Engineer: The target is a DUF2267 domain-containing protein from Streptomyces: MTWHALVQQIRTAGRYDSDAEAERVLRAVLTVLGGHVIGDERCELARRLPAEAGVLLAAQVPVTEPVTAPGFVGRVASALAPLTPAEARWATSTVLTVVADHVGEDLTQRILAGLPRGYALLFGRVELAPAAPGRHLAPAA

The starting nanobody, numbered sequentially along its chain, is: QVQLVESGGGLVQPGRSLRLSCAASGYRYRFHYMAWYRQAPGKQRELVASIHVFGPPYYADSVKGRFTISRDNGKNTVYLQMNSLKPEDTAVYYCNVGVTKYWGQGTQVTVSS

Structure prediction before any mutation:
């Protein structure tokens, strides 16, 4: 997958008006992400994405303390200012979901395991709602 | 193996309604992005409506106020309620999940006298 193809997917999913706007969003979210993914997972993430994304991720100094999922969104909002918190949450989840879809489930779950709770929603990894209660009737024995 | 099954298309008179459904199976997570596209003969495929985990649904200007997208949170099923149909709505309607990644085979909607 090319950098341009990734930018186009972000533009489509995020409903951005231009490639330039989508690229700014993609770069901002990857920049914040690069400080939050470390070790082998960071290297593997960079390897599975276009080279431009890998360079952005590798350039970041790891954060000294983990931030919450809302804190991550806040950092994206600051990087893209002026952006409302709702717009930043949209941008963050758009990019992180597209990234998760491209790099695959094994790596995505390893990345999520290294983050505080609450990031699964931003990566588009919330499981389907459980089946309706009351299935106990069928296996009565 | 993600599979999409579309239904609900057909031939209707102008001013009538149709409800499209698309059931996605083979994916254990809620799709973050679900959408309906359409393609009329000789035209490019265009986004009609989309629904995301965050924020309000999106509608193309040509369908705003007439079409409603919704989803079933218990399963990856997306709906398109199409009211006040016009001949210009005639197209093959495609379900899309996972941002351009998974597409249905399409269902024909024809609005004609």
């Amino acid at each position: 997958m090319t950098w341009h193809a990734l930018v186009q997917q972000i533009r489509t999913a995020g409903r951005y008006d231009s490639d330039a706007e989508a690229e700014r969003v993609l770069r901002a979210v990857l920049t914040v992400l690069g400080g939050h993914v470390i070790g082998d997972e960071r290297c593997e993430l960079a390897r599975r994405l276009p080279a431009e994304a890998g360079v952005l991720l590798a350039a970041q100094v790891p954060v000294t303390e983990p931030v919450t999922a809302p804190g991550f969104v806040g950092r994206v909002a600051s990087a893209l200012a002026p952006l409302t918190p709702a717009e930043a949450r949209w941008a963050t989840s758009t990019v992180l979901t597209v990234v998760a879809d491209h790099v695959g489930e094994d790596l995505t779950q390893r990345i999520l395991a290294g983050l505080p709770r609450g990031y699964a929603l931003l990566f588009g990894r919330v499981e389907l709602a459980p089946a309706a209660p009351g299935r106990h009737l069928a296996p009565a024995a | 193996q993600v599979q999409l099954v579309e239904s609900g298309g057909g031939l209707v008179q102008p001013g009538r309604s149709l409800r499209l459904s698309c059931a996605a199976s083979g994916y254990r997570y809620r799709f973050h992005y679900m959408a309906w596209y359409r393609q009329a003969p000789g035209k490019q495929r265009e986004l009609v409506a989309s629904i995301h985990v965050f924020g309000p649904p999106y509608y193309a200007d040509s369908v705003k106020g007439r079409f409603t997208i919704s989803r079933d949170n218990g399963k990856n099923t997306v709906y398109l309620q199409m009211n006040s149909l016009k001949p210009e709505d005639t197209a093959v309607y495609y379900c899309n999940v996972g941002v351009t990644k998974y597409w249905g085979q399409g269902t024909q909607v024809t609005v004609s006298s």

Where does it sit?

Analyst: CDR1 lies along the target's Gly124 to Leu128 loop and reaches helical Glu105 and Gln109. CDR2 meets the helix bearing Arg89, Trp90 and Ser93, plus Leu121 and Arg15, while CDR3 touches Ala13. All structures and effects here are computed by a model, not measured.

Engineer: Does changing the binder's Tyr27 to Val and Tyr58 to Trp do anything to binding?

Analyst: Yes, it strengthens predicted binding. In CDR1, Val27 gives up tyrosine's hydrogen bond to target Arg125 and only grazes Leu128. In CDR2, Trp58 rests against Arg15 as tyrosine did, with a broader ring. Binder Pro56 gains a hydrogen bond to Arg15, and Val99 and Thr100 to Gln9, though Tyr29 loses contacts. Neither substitution can take sole credit, and both enter the working design.

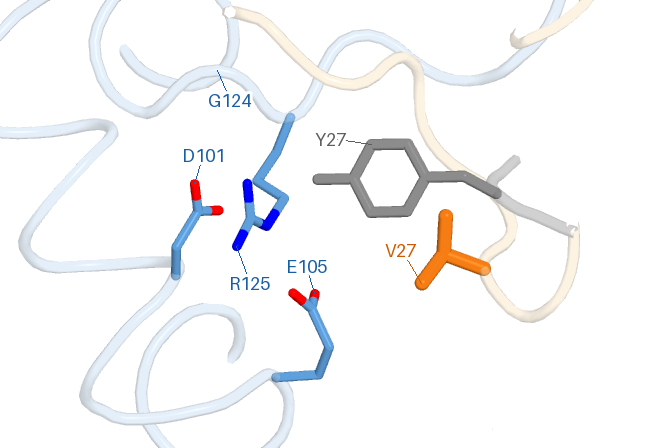
Tyr27 to Val near target Asp101, Glu105, Gly124 and Arg125, with the old side chain gray, the new orange and the target blue. In every panel, a dashed line is a polar contact in that particular model; a bond that most other predictions lack is treated as absent in the text.

Engineer: How do Arg30 to Val and Phe54 to Val affect recognition?

Analyst: Predicted recognition suffers badly, with no reliable placement of the binder. Arg30 in CDR1 pairs backbones with target Val126, and Phe54 in CDR2 covers Trp90, Ser93 and Leu121. Valine may be too short at either position.

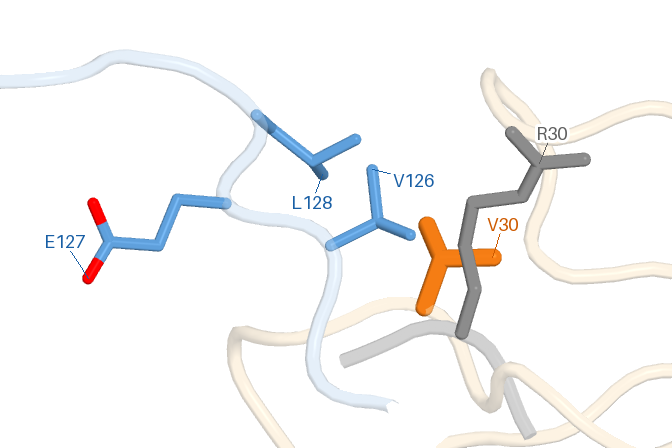
Arg30 to Val beside target Val126, Glu127 and Leu128.

Engineer: What's the binding verdict on Pro56 to Asn?

Analyst: Unfavorable: much weaker predicted binding, and no dependable pose. This CDR2 proline bonds to target Arg15 through its backbone. Asparagine could too, so the loss may be the ring's rigidity.

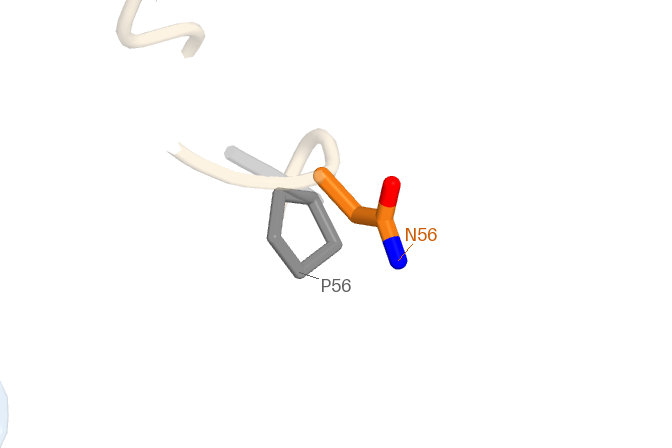
Pro56 to Asn, with no target residue close enough to draw.

Engineer: Would Arg30 to Leu be considered affinity-maturing?

Analyst: Yes, predicted affinity matures, and it joins the working design. Leucine keeps the backbone bond to target Val126 and still leans on Leu128, a hydrophobic neighbour that plausibly suits it better than it suits arginine. Binder Asn76, Val99 and Lys101 pick up contacts with Leu128, Val98 and Asp101 respectively, while Val99 leaves Thr12.

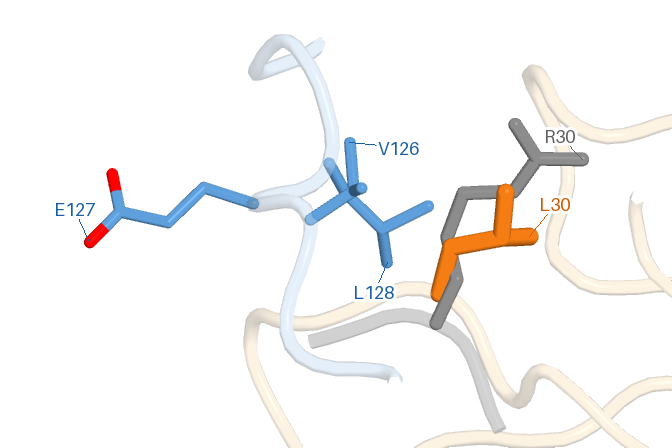
Arg30 to Leu beside target Val126, Glu127 and Leu128.

Engineer: Does Ile51 to Tyr do anything to binding?

Analyst: Yes, it weakens it in the prediction. Either residue only brushes target Arg15, but the bulkier ring seems to disturb its CDR2 neighbours. Binder Ser50 loses its backbone bond to Arg15, and His52 its bond to Ala13. New bonds from His32 to target Ser93 and His52 to Thr94 apparently don't compensate.

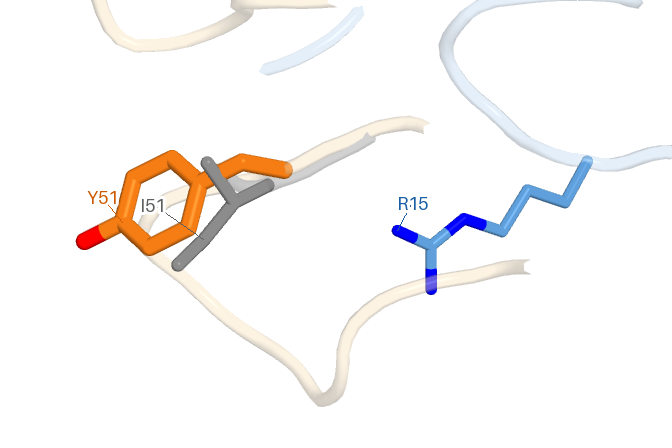
Ile51 to Tyr near target Arg15.

Engineer: Could you help me understand Pro57 to Asp?

Analyst: Modelled recognition suffers greatly, leaving the complex uncertain. Pro57 in CDR2 makes only glancing contact with target Arg15. Aspartate might seem a natural partner for arginine, but proline's hold on the loop shape may matter more.

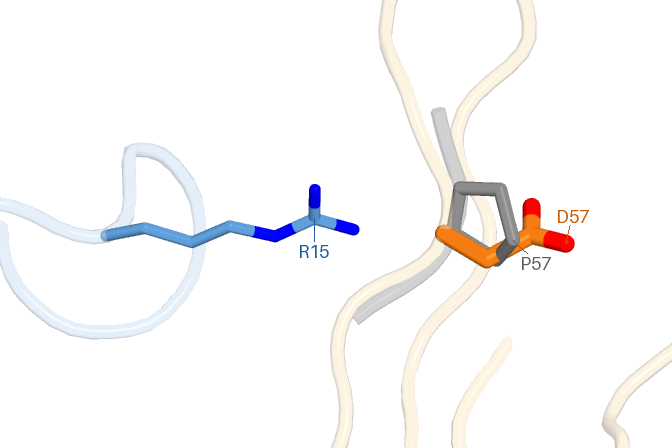
Pro57 to Asp near target Arg15.

Engineer: What's the verdict on His52 to Gln with Trp58 to Gln?

Analyst: Unfavorable: far weaker predicted binding, without a credible pose. His52 bonds to the backbone of target Ala13 and sits against Trp90, while Trp58 lies on Arg15. Glutamine can hydrogen-bond but offers no flat ring, which could hurt at either CDR2 position.

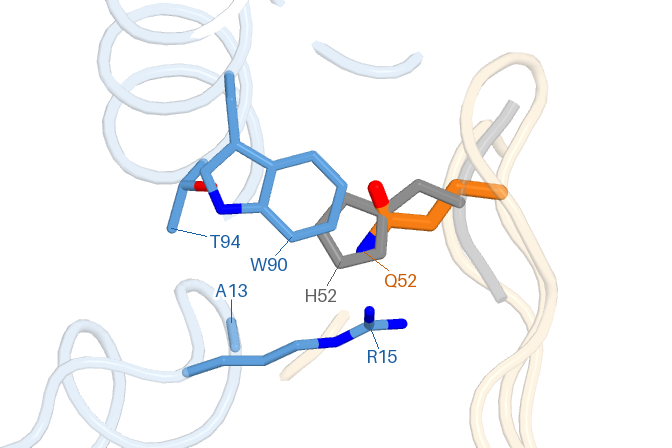
His52 to Gln among target Ala13, Arg15, Trp90 and Thr94.

Engineer: Would Tyr29 to His count as affinity-maturing?

Analyst: No, it sharply erodes predicted affinity. The smaller CDR1 ring still contacts target Glu105 and Arg125 but lacks tyrosine's hydrogen bond to Glu105. Binder Phe54 also trades Trp90 for Leu121, and Leu30 gains contact with Val126. These modest shifts don't fully explain so large a drop.

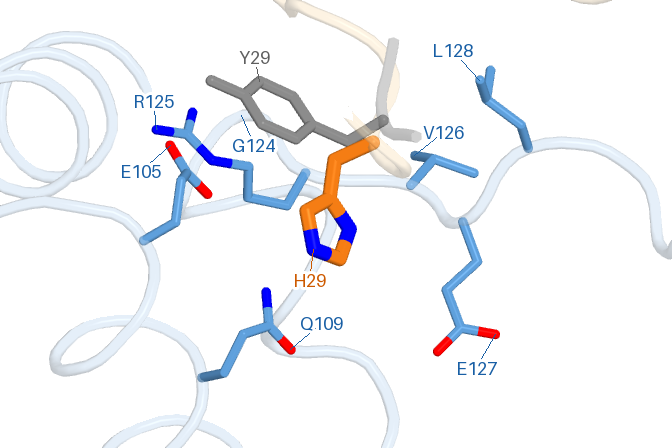
Tyr29 to His near target Glu105, Gln109 and Gly124 through Leu128.

Engineer: Does Val27 to Ala make any difference?

Analyst: Yes, predicted binding weakens greatly, and no pose is convincing. Val27 hardly reaches target Leu128, so contacts don't account for it. Perhaps CDR1 needs more bulk here than alanine supplies.

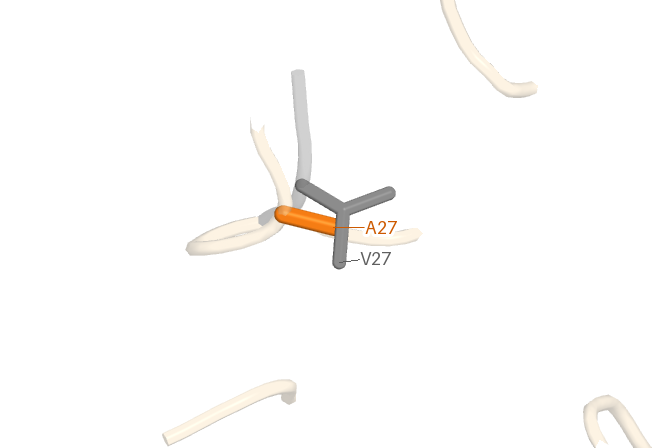
Val27 to Ala, with no target residue close enough to draw.

Engineer: How does recognition respond to Pro57 to Gly with Gly98 to Asp?

Analyst: It suffers severely in the model, which finds no trustworthy arrangement. Pro57 skims target Arg15, and Gly98 in CDR3 skims Asp101. Glycine could loosen CDR2, and aspartate could bring like charges together, but the two effects can't be separated.

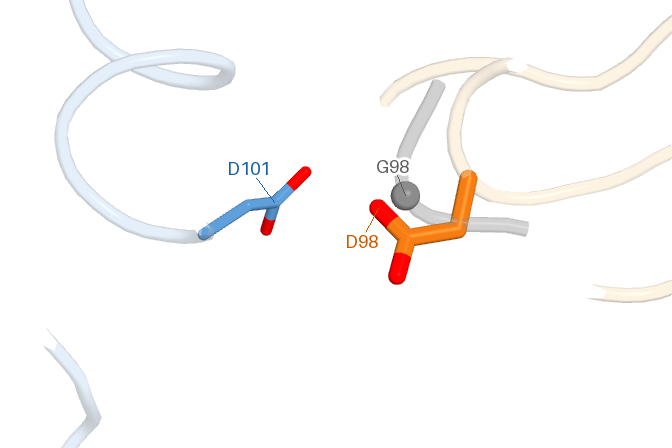
Gly98 to Asp near target Asp101.

Engineer: What's the verdict on Tyr29 to Pro with Pro56 to Ile?

Analyst: Unfavorable: much weaker predicted binding, with the placement unresolved. Proline removes the ring that meets target Glu105 and Arg125, and isoleucine may reshape the backbone that bonds to Arg15. Each position has already fared poorly when changed alone.

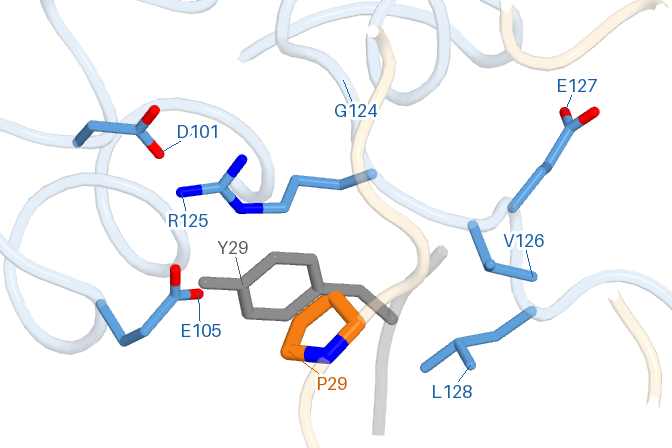
Tyr29 to Pro near target Asp101, Glu105 and Gly124 through Leu128.

Engineer: Would Arg28 to Tyr be affinity-maturing?

Analyst: Yes, computed affinity rises, and the working design takes it. Arg28 in CDR1 forms a salt bridge with target Glu127 in the starting design, but by now has only its backbone bond to Leu128. Tyrosine keeps that bond, lays its ring against Glu105 and Glu127, and hydrogen-bonds to Glu105 and Gln109. That likely outweighs binder Tyr29 losing its own bond to Glu105, which is evidently dispensable here.

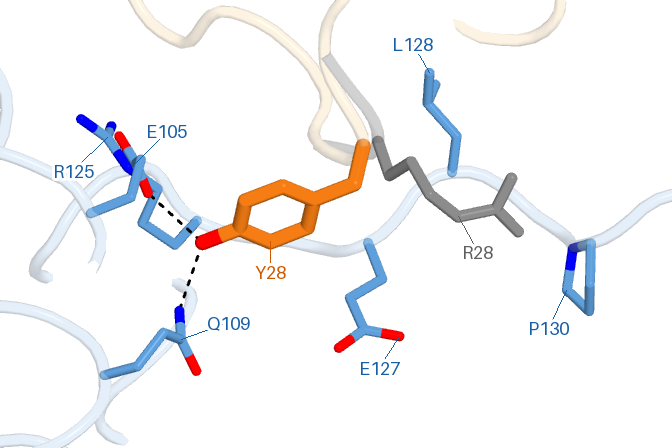
Arg28 to Tyr among target Glu105, Gln109, Arg125, Glu127, Leu128 and Pro130.

Engineer: Do Tyr29 to Trp and Tyr33 to Lys do anything to binding?

Analyst: Yes, they greatly weaken predicted binding, leaving no firm pose. Tyr29 nestles against target Glu105 and Arg125, where tryptophan may be too large. Tyr33, also in CDR1, covers nonpolar Ala13, where a charge may be unwelcome. Either could be responsible.

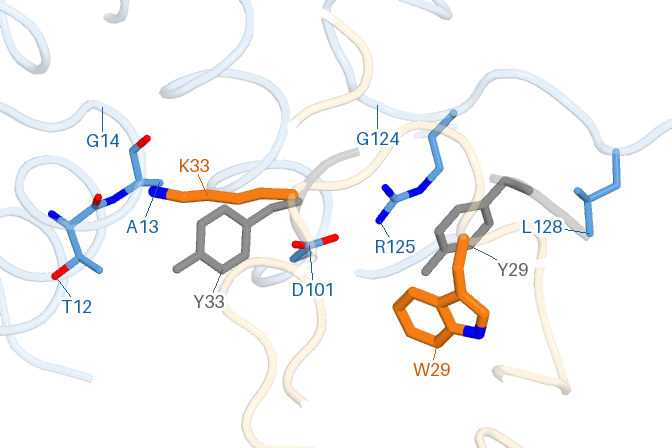
Tyr29 to Trp and Tyr33 to Lys, laid onto the earlier design's pose, near target Thr12, Ala13, Gly14, Asp101, Gly124, Arg125 and Leu128.

Engineer: What does Val53 to Ala mean for recognition?

Analyst: Predicted recognition falls steeply, and the docking becomes unreliable. Val53 only lightly touches target Leu121, which explains little. Its branched side chain may support CDR2 between His52 and Phe54.

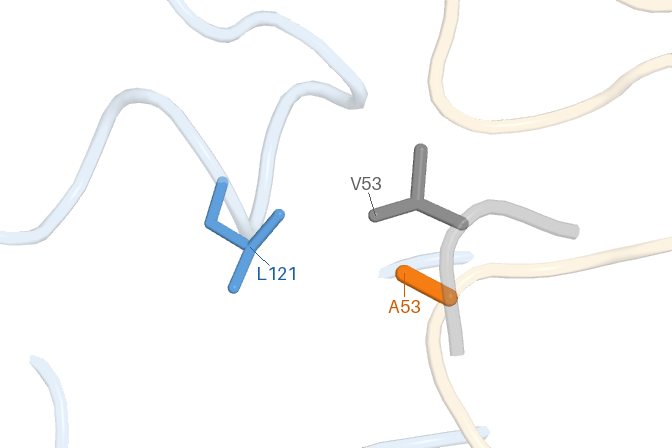
Val53 to Ala near target Leu121.

Engineer: And the verdict on Ser50 to Gly?

Analyst: Unfavorable: far weaker modelled binding, with no settled pose. Ser50 in CDR2 hydrogen-bonds to target Arg15 through both backbone and side chain. Glycine removes the hydroxyl and probably loosens the backbone too.

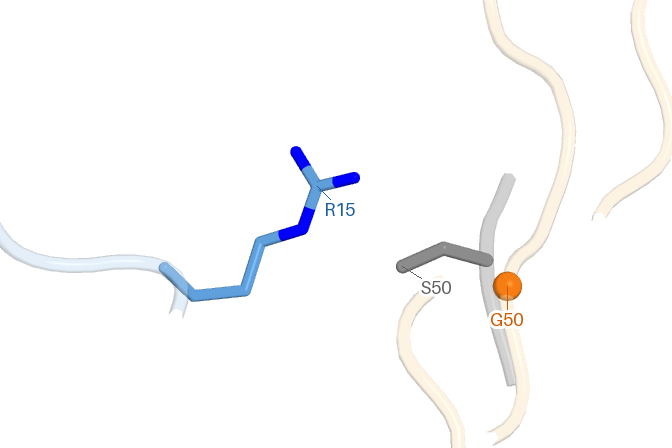
Ser50 to Gly near target Arg15.

Engineer: Would Val53 to Gly mature affinity?

Analyst: No, predicted affinity erodes heavily, and the binder has no clear position. Nothing remains to reach target Leu121. As with alanine, lost support for the loop is a plausible cause.

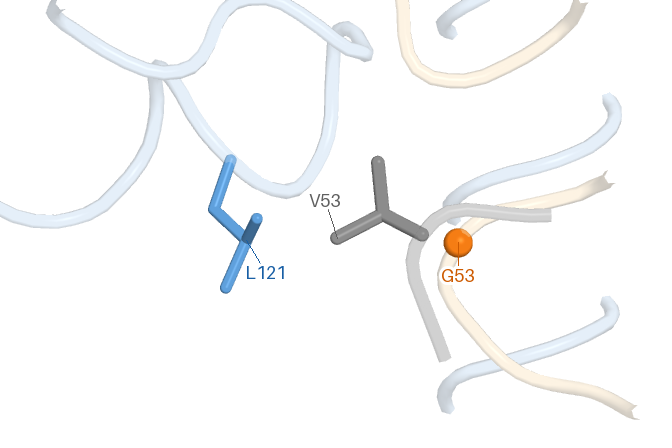
Val53 to Gly near target Leu121.

Engineer: Does Phe54 to Pro affect binding?

Analyst: Yes, predicted binding drops drastically, with no believable complex. The phenyl ring spans target Arg89, Trp90, Ser93 and Leu121. Proline probably can't cover that patch and may also bend CDR2.

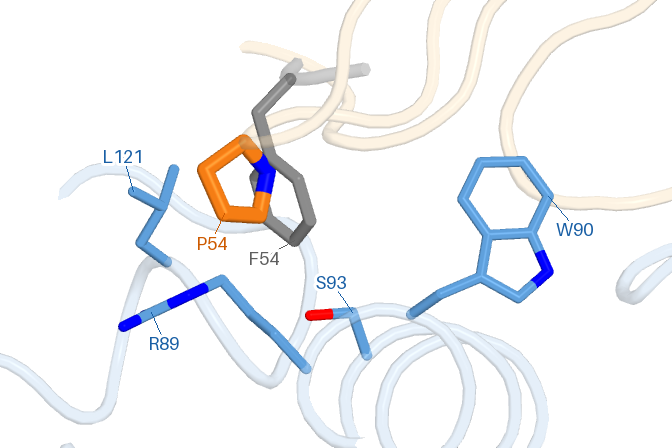
Phe54 to Pro among target Arg89, Trp90, Ser93 and Leu121.

Engineer: Which design comes out best?

Analyst: The one carrying Val27, Tyr28, Leu30 and Trp58. Its predicted binding is far better than the starting design's, and its interface is modelled with confidence: QVQLVESGGGLVQPGRSLRLSCAASGVYYLFHYMAWYRQAPGKQRELVASIHVFGPPWYADSVKGRFTISRDNGKNTVYLQMNSLKPEDTAVYYCNVGVTKYWGQGTQVTVSS

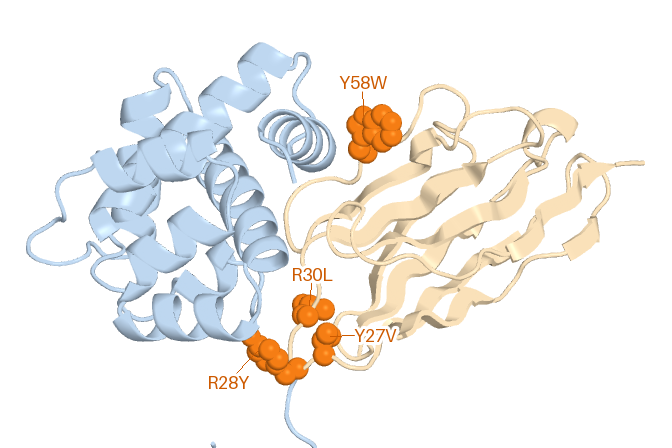
The whole final complex, target pale blue and binder pale orange, with side chains that differ from the start as orange spheres.

Engineer: So what does this target want from a binder?

Analyst: The predictions favor a CDR1 that pairs backbones with target Val126 and Leu128, with leucine at binder position 30. They favor tyrosine at 28 for target Glu105 and Gln109, and tyrosine at 29 against Glu105 and Arg125.

In CDR2, they favor Ser50's hydroxyl, Pro56's backbone and an aromatic ring at 58 around target Arg15, with His52 bridging Ala13 and Trp90 and Phe54 filling the patch beside Trp90. Binder Tyr33 covers Ala13, while Val99 and Thr100 in CDR3 hydrogen-bond to Gln9, though these roles aren't tested individually.

They disfavor shrinking the binder's Val27 or Val53, replacing Pro56 or Pro57, and putting tyrosine at 51. Several of those residues scarcely contact the target, so preserving loop shape appears to matter alongside the contacts themselves.